The target is a bacterial ferrous iron transporter FeoA-like domain-containing protein.

Target sequence: MKRGLLPLTMVVPGKEVILVSITGGRGLRVRLTDMGLSEGMKLKVIHSHRRGPCIILVGGTRLILGYGMAQKILVRETITSGEDQQ

Starting antibody Fv, with heavy (HC) and light (LC) chains each numbered sequentially: VH: EVQLVESGGGLVQPGGSLRLSCAASGFTFSSVDMNWVRQAPGKGLEWVSWIFEDGSEKYYADSVKGRFTISRDNAKNSLSLQMNSLRDEDTAVYYCARELIERLYDFIDVWGQGTTVTVSS VL: DIQMTQSPSSVSASVGDRVTITCRASQGIIKFLAWYQQKPGKAPKFLIYAASKLNSGVPSRFSGSGSGTDFTLTISSLQPEDFATYYCLQTQSFPYTFGGGTKVEIK

Computed backbone of the complex, before any changes:
Amino acid sequence: MKRGLLPLTMVVPGKEVILVSITGGRGLRVRLTDMGLSEGMKLKVIHSHRRGPCIILVGGTRLILGYGMAQKILVRETITSGEDQQ
Amino acid sequence: EVQLVESGGGLVQPGGSLRLSCAASGFTFSSVDMNWVRQAPGKGLEWVSWIFEDGSEKYYADSVKGRFTISRDNAKNSLSLQMNSLRDEDTAVYYCARELIERLYDFIDVWGQGTTVTVSS
Amino acid sequence: DIQMTQSPSSVSASVGDRVTITCRASQGIIKFLAWYQQKPGKAPKFLIYAASKLNSGVPSRFSGSGSGTDFTLTISSLQPEDFATYYCLQTQSFPYTFGGGTKVEIK
């Protein structure tokens, strides 16, 4: 795993992340694009189970991602901008 | 047992301000999202605002964006709505409402009895 | 924004009648759809979440169905306590949006 990258399935609920890459093939990338997901987007993880579906909030919309799909989405955690005013 | 109690409603002139409060009891307040929903006299329900369980994210209806601010104090089990630049169309009963997730789907399950805001010259 | 079109706006019915209320979303919302009952002067009462899952204590004469854009609430045999206004709510996307309501009245 590259520094700062982790599968979406490993993100603690409540964390904001940036979609960095998709490790699956072209078929998976097409399906995620059809759901409105693309590299560089900010996501908030609402609910995540280690072996169950992941619920994310993207631009005010909730999406449900199956475990297998979420495993192949690499993200990096961000610092929530409103909370880091030091 | 689960209870939400709104307060702070009243009569106010256009352009005025008012702060609504909601006291929560009987559940773990910091583990749920919260909403404000309003209903103008004789009209349907209108969603106003939502706040994430830790307060880190907020959304507003377009009709109130820039004028209203939702906030929560999880140590005091309270939800607030600061309403500025009030207009006649903001006249409504305002409900505090709890949001749960079950089986992957969000929904509002518990409502307060409401507090009335009247904006009148 | 997701527009929720609820129909009919009102229905006159008798005790024992079957009543069907529909909500149509302007775009797909999966099953992020809940139903509420409201009587005059009262807060809304939660009935159904996830399009079809009844809240505890809701009578079995209430049922919900649908997925995607088209949703229904059915009261299989209307009772006197069911005369009220019914609302759907979508919670997939902000802003959350209610349907316009359906008033169920005694005929």

All structures and binding effects described here are computed, and none has been measured.

The first mutant is HC Tyr59Asn + LC Tyr96Val. HC Tyr59 rests against target Gly60 and hydrogen-bonds to its backbone, while LC Tyr96 touches and hydrogen-bonds to target Arg62. The pair is predicted to be strongly deleterious. No reliable pose emerges. The shorter side chains probably cannot reach these partners, though their effects cannot be separated.

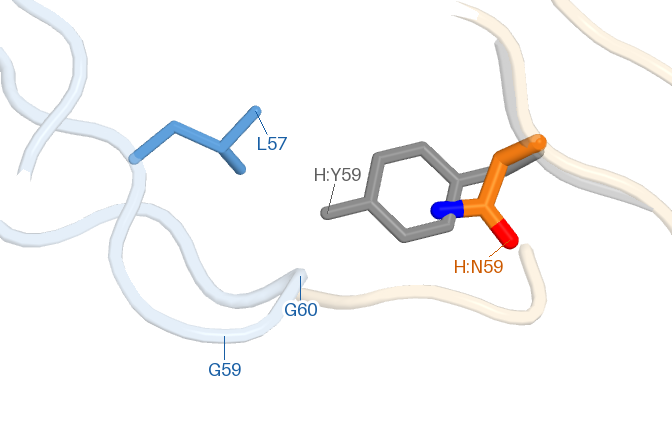
HC Tyr59Asn overlaid on the earlier pose, with the old side chain gray, the new one orange, and target Leu57, Gly59 and Gly60 blue. Each close-up shows one of several predicted models, with close polar atoms joined by dashes; only those that persist from model to model count as bonds in the text.

HC Phe52Tyr + HC Ile101Met is also made from the starting design. HC Phe52 lies against target Gly14, Lys44 and Ile46, and HC Ile101 only grazes target Ile46 and Ile55. This mutant is predicted to be beneficial and becomes the best design so far. The tyrosine keeps the same partners, and the methionine settles against target His47 and Ile55. Its longer, flexible side chain may fit better, but either mutation could contribute.

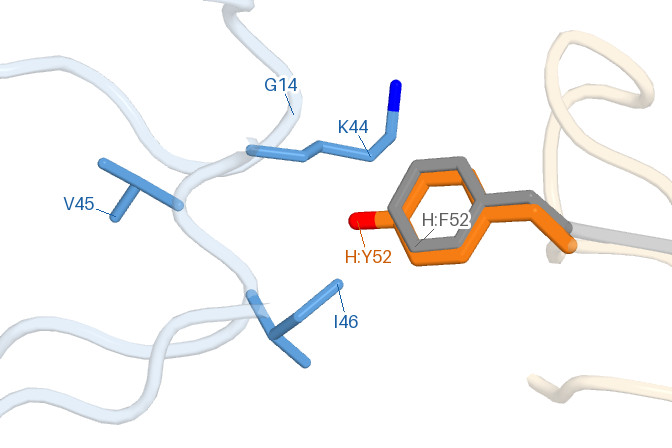
HC Phe52Tyr beside target Gly14, Lys44, Val45 and Ile46.

HC Ser56Pro changes a CDR-H2 serine that hydrogen-bonds to target Lys44. It is predicted to be deleterious. Proline makes no lasting target contact, and HC Tyr52 loses touch with target Ile46. Removing the hydroxyl and constraining the backbone may both disturb this loop's fit.

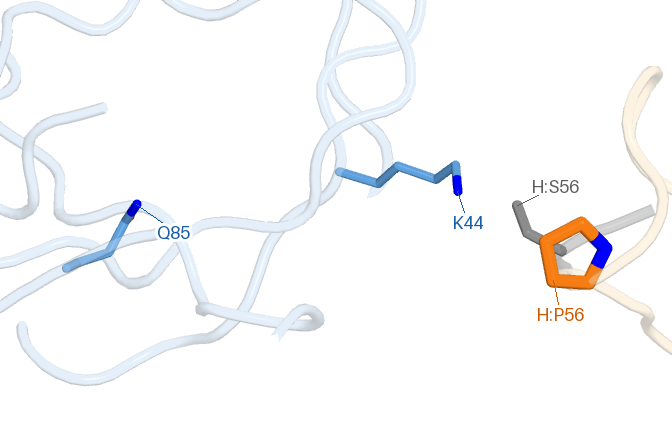
HC Ser56Pro with target Lys44 and Gln85.

Next is HC Leu104Met + LC Gln92Asn. HC Leu104, in CDR-H3, covers target Pro53, Ile55 and Ile64. LC Gln92, in CDR-L3, touches target Thr61 and hydrogen-bonds to the backbone of target Arg62 through both its backbone and its side chain. The combination is predicted to be strongly deleterious. The pose is too uncertain to assign contacts. The shorter amide may fall short of its partner, or methionine may suit the hydrophobic patch less well.

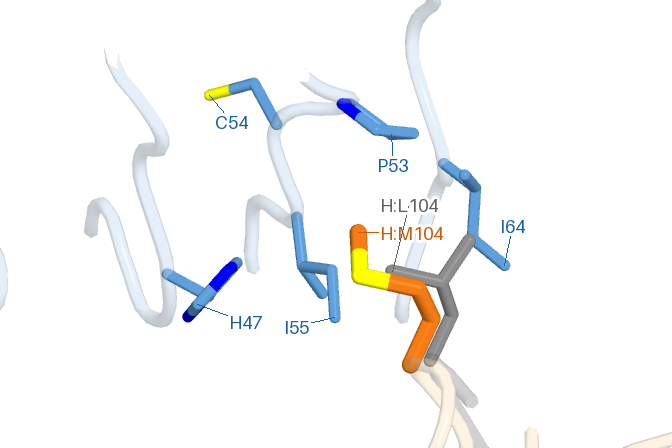
HC Leu104Met among target His47, Pro53, Ile55 and Ile64.

HC Tyr52Met + HC Leu104Pro replaces the ring beside target Gly14, Lys44 and Ile46 and the leucine over target Pro53, Ile55 and Ile64. The predicted effect is deleterious. Methionine retains only target Lys44, and proline keeps the isoleucines but misses target Pro53. Reduced packing at either site could be responsible.

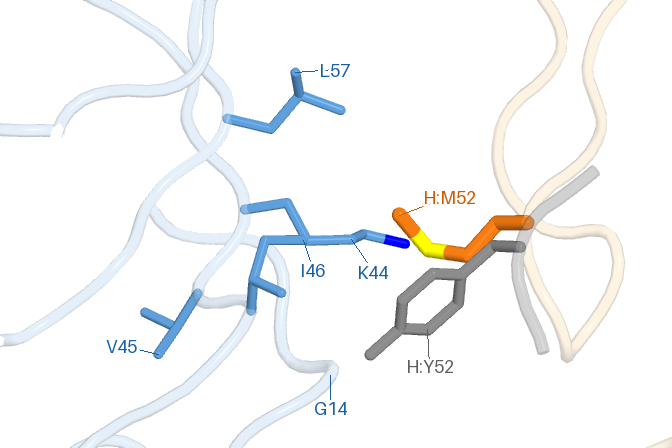
HC Tyr52Met near target Gly14, Lys44, Ile46 and Leu57.

HC Glu102Arg reverses the charge of a CDR-H3 residue with no persistent target contact. It is predicted to be beneficial and joins HC Tyr52 and HC Met101 in the best design so far. Arginine finds no steady partner either, so contacts do not explain the gain. Longer-range electrostatics or loop conformation may be involved.

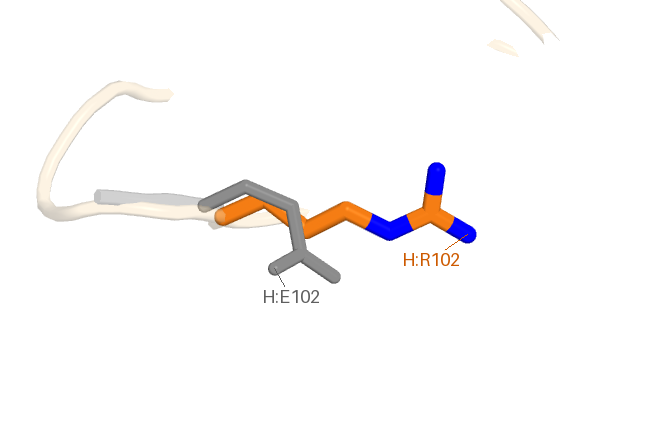
HC Glu102Arg, with no target residue near enough to draw.

In HC Leu104Thr + LC Gln92Asp, the outgoing leucine touches target Pro53, Ile55 and Ile64, and the glutamine engages target Thr61 and the Arg62 backbone. This mutant is predicted to be strongly deleterious, and it cannot be placed reliably on the target. Threonine offers less hydrophobic surface, while aspartate is shorter than glutamine and lacks its side-chain hydrogen-bond donor. Either loss could matter.

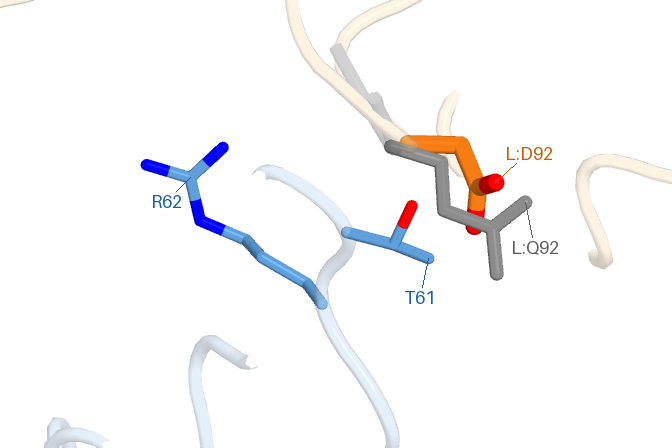
LC Gln92Asp overlaid on the earlier pose, beside target Thr61 and Arg62.

HC Tyr59Asn + LC Gln92Asn alters side chains that hydrogen-bond to the target backbone at Gly60 and Arg62, respectively. Together the mutations are predicted to be strongly deleterious. No dependable complex results. Asparagine can still form hydrogen bonds, so the problem may be reach at one or both positions.

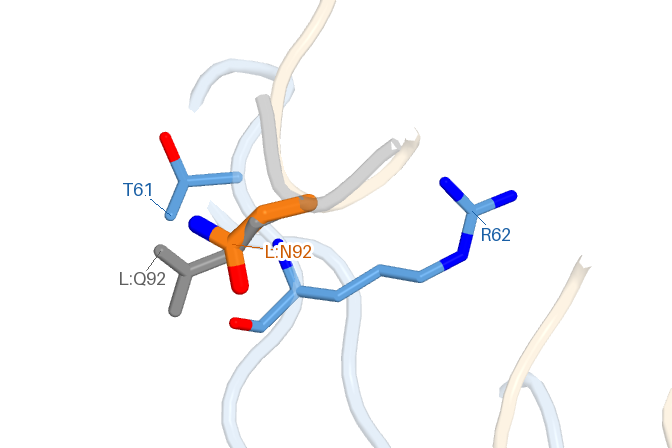
LC Gln92Asn with target Thr61 and Arg62.

The next mutant is HC Tyr52Trp + LC Thr91Asp. HC Tyr52 contacts target Gly14, Lys44 and Ile46, and the LC Thr91 backbone hydrogen-bonds to target Arg62. A strongly deleterious effect is predicted. Tryptophan loses target Gly14, aspartate preserves the backbone bond, and LC Ser93 gains packing against target Thr61. These modest shifts do not explain so large a drop. The bulkier ring or a poorly solvated carboxylate might be the cause.

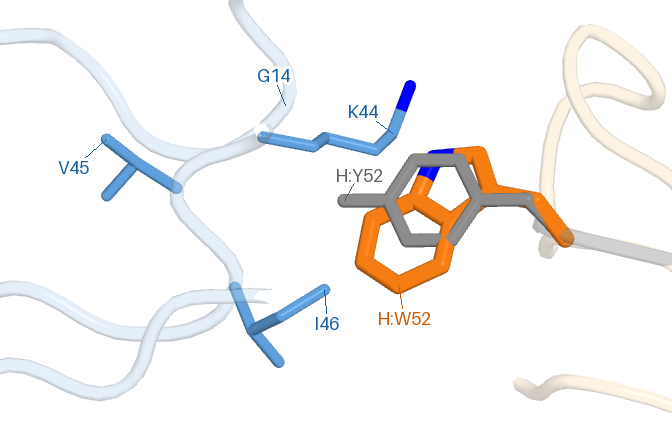
HC Tyr52Trp beside target Gly14, Lys44, Val45 and Ile46.

HC Tyr59Thr + LC Gln92Leu replaces the tyrosine at target Gly60 and the glutamine at target Thr61 and Arg62. It is predicted to be strongly deleterious, leaving the binding mode unresolved. Threonine is much shorter than tyrosine and leucine has no polar tip, so side-chain hydrogen bonds to the target backbone are probably lost.

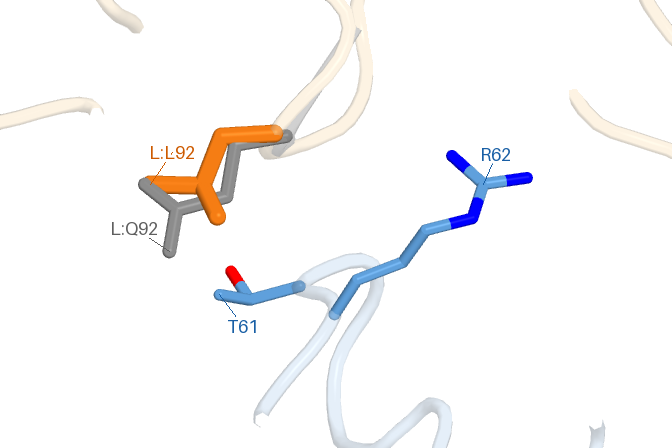
LC Gln92Leu overlaid on the earlier pose, near target Thr61 and Arg62.

LC Gln92Glu changes only the glutamine that touches target Thr61 and bonds to the target Arg62 backbone. This mutation is predicted to be strongly deleterious. The bond between the backbones survives, but the side-chain bond and the target Thr61 contact disappear. Glutamate has nearly the same shape yet cannot donate a hydrogen bond to a backbone carbonyl. A need for a neutral donor of glutamine's length would fit the asparagine, aspartate and leucine mutants too.

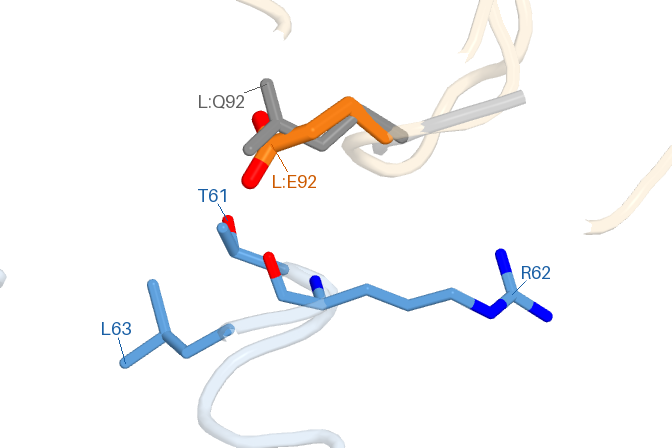
LC Gln92Glu with target Thr61, Arg62 and Leu63.

HC Tyr52Phe removes the hydroxyl from the ring lying against target Gly14, Lys44 and Ile46. The change is predicted to be deleterious. Phenylalanine touches the same residues, so the contacts give no reason for the difference. The result does suggest that tyrosine contributes to the gain from HC Phe52Tyr + HC Ile101Met.

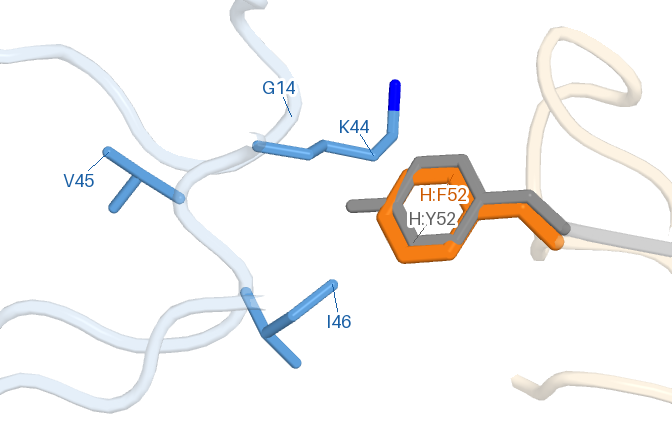
HC Tyr52Phe next to target Gly14, Lys44, Val45 and Ile46.

LC Tyr96Asp replaces the CDR-L3 tyrosine that flanks and hydrogen-bonds to target Arg62. It is predicted to be strongly deleterious, and no trustworthy pose is obtained. Although its charge complements arginine, aspartate probably lacks the reach and surface of the ring. The earlier mutant with valine here is consistent with that reading.

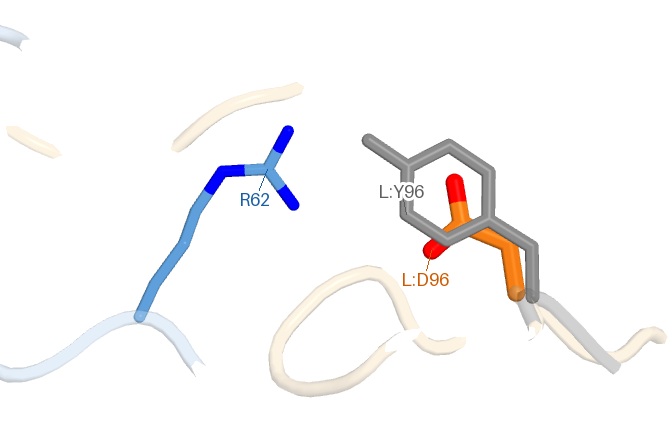
LC Tyr96Asp with target Arg62.

HC Tyr52Met now comes alone, at the position contacting target Gly14, Lys44 and Ile46. It is predicted to be neutral, and the best design so far keeps tyrosine. Methionine touches only target Lys44, and LC Phe94 loses target Leu57. Contacts evidently do not explain the ranking here, since phenylalanine preserves them and fares worse than tyrosine. Proline now looks the likelier liability in HC Tyr52Met + HC Leu104Pro, although that mutant lacks HC Arg102.

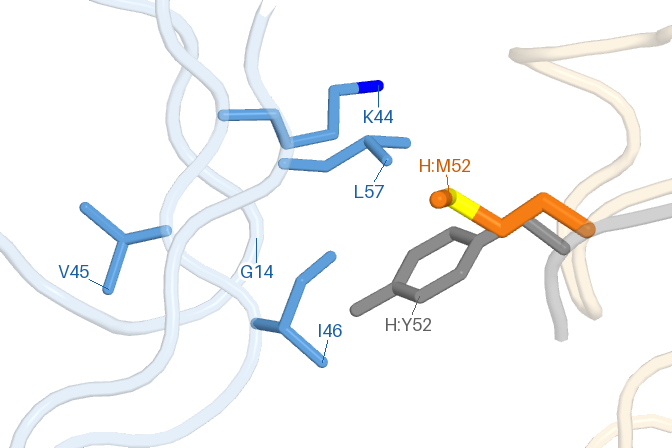
HC Tyr52Met among target Gly14, Lys44, Val45, Ile46 and Leu57.

HC Asp33Lys + HC Asp106Asn changes a CDR-H1 aspartate that just brushes target Arg62 and a CDR-H3 aspartate that lies against it in a salt bridge. The pair is predicted to be beneficial, and both mutations enter the best design so far. Lysine only skims target Ile46 and Arg62, while asparagine stays against the arginine without the bridge. LC Ser93 gains packing with target Thr61, and HC Tyr59 loses its hydrogen bond to target Gly60. With HC Glu99 already pairing with the arginine, further acids may cost more to desolvate than they return. Neither mutation can be credited alone.

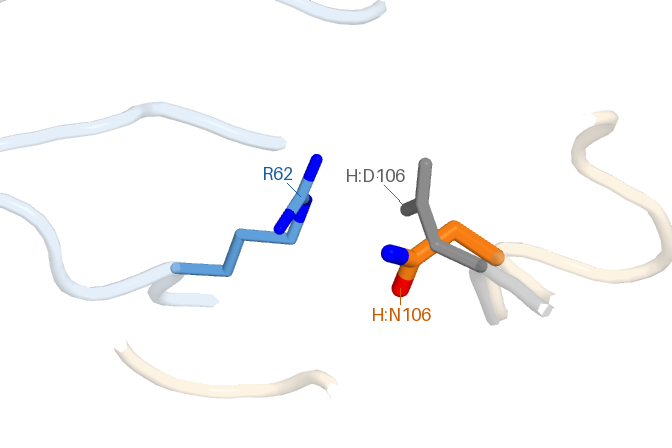
HC Asp106Asn beside target Arg62.

HC Tyr52Asp + HC Tyr59Arg puts charges in CDR-H2, where the first ring touches target Gly14, Lys44 and Ile46 and the second now touches target Leu57 and Gly60. The mutant is predicted to be deleterious. Aspartate forms a salt bridge with target Lys44, but HC Ser56 loses its hydrogen bond to that lysine and HC Glu57 its packing against it. Arginine makes only glancing contact with target Leu57 and Gly60, and LC Ile30 picks up target Ile64. The new interactions apparently do not make up for those lost.

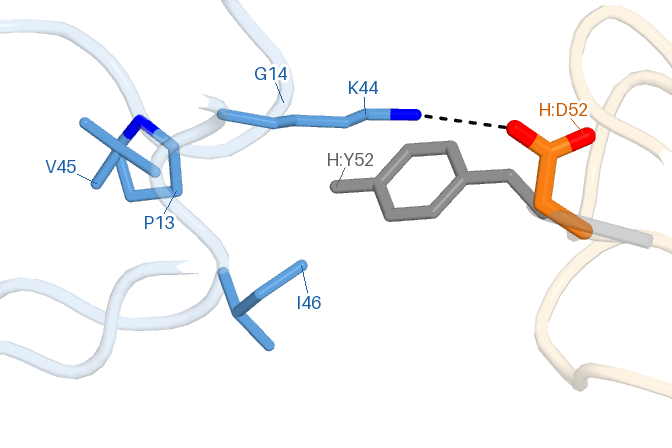
HC Tyr52Asp near target Pro13, Gly14, Lys44 and Ile46.

HC Glu99Tyr + HC Met101Tyr replaces the glutamate salt-bridged to target Arg62 and the methionine resting on target His47. The result is predicted to be strongly deleterious, with no well-defined pose. The arginine may be left without a charge partner, or the added rings may crowd CDR-H3.

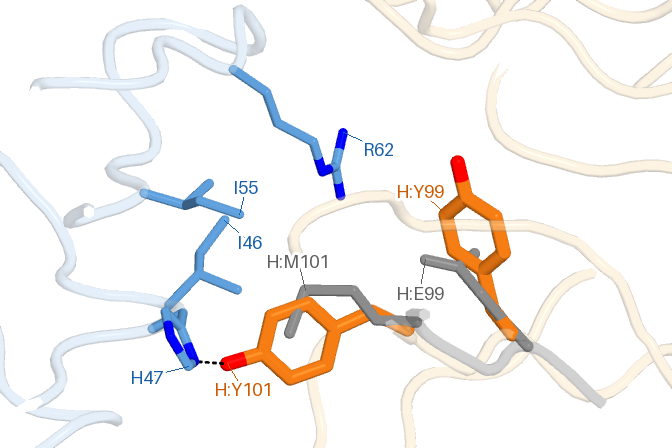
HC Glu99Tyr + HC Met101Tyr with target Ile46, His47, Ile55 and Arg62.

The best design overall carries HC Asp33Lys + HC Phe52Tyr + HC Ile101Met + HC Glu102Arg + HC Asp106Asn, with the LC unchanged. It is predicted to be far better than the starting design, and its interface is modelled with confidence.

Final sequence: VH: EVQLVESGGGLVQPGGSLRLSCAASGFTFSSVKMNWVRQAPGKGLEWVSWIYEDGSEKYYADSVKGRFTISRDNAKNSLSLQMNSLRDEDTAVYYCARELMRRLYNFIDVWGQGTTVTVSS VL: DIQMTQSPSSVSASVGDRVTITCRASQGIIKFLAWYQQKPGKAPKFLIYAASKLNSGVPSRFSGSGSGTDFTLTISSLQPEDFATYYCLQTQSFPYTFGGGTKVEIK

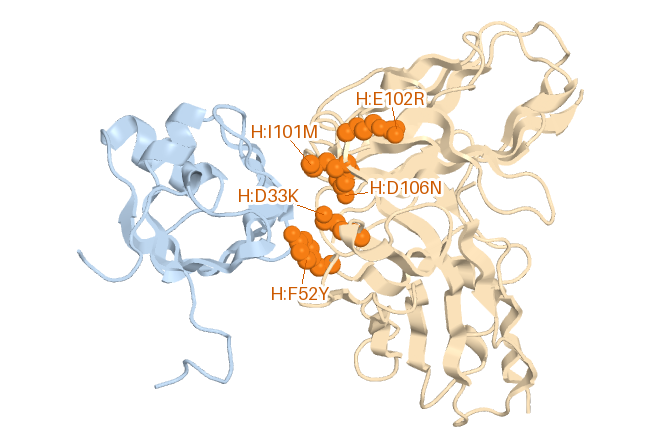
The whole final complex, with the target pale blue, the binder pale orange, and side chains that differ from the start as orange spheres.

The predictions favor a binder that surrounds target Arg62 and hydrogen-bonds to the target backbone at Gly60 and Arg62. The clearest preferences are a long, neutral amide at LC Gln92 and a hydrogen-bonding ring at LC Tyr96. LC Phe32, LC Thr91, LC Ser93 and LC Phe94 complete this region, and HC Glu99 supplies the salt bridge. Nearby, hydrophobic side chains cover the target's nonpolar surface: HC Leu104 on Pro53 and Ile55, HC Tyr105 on Ile64, and HC Tyr59 on Leu57 and Gly60, with HC Met101 reaching His47. Support for these HC residues comes only from paired mutations or modelled contacts. Around target Lys44, the favored arrangement has a hydrogen bond from HC Ser56, a salt bridge from HC Glu57, and tyrosine at HC position 52, where methionine does about as well.

The predictions also favor a less acidic HC, with arginine at position 102 and the combination of lysine at 33 and asparagine at 106. They disfavor acids at LC positions 92 and 96, proline at HC position 56 and probably 104, and combinations that trade the interface tyrosines for small or charged residues. Although this site presents an arginine and a lysine, side-chain reach and suitable hydrogen-bonding groups are expected to serve a binder better than added negative charge.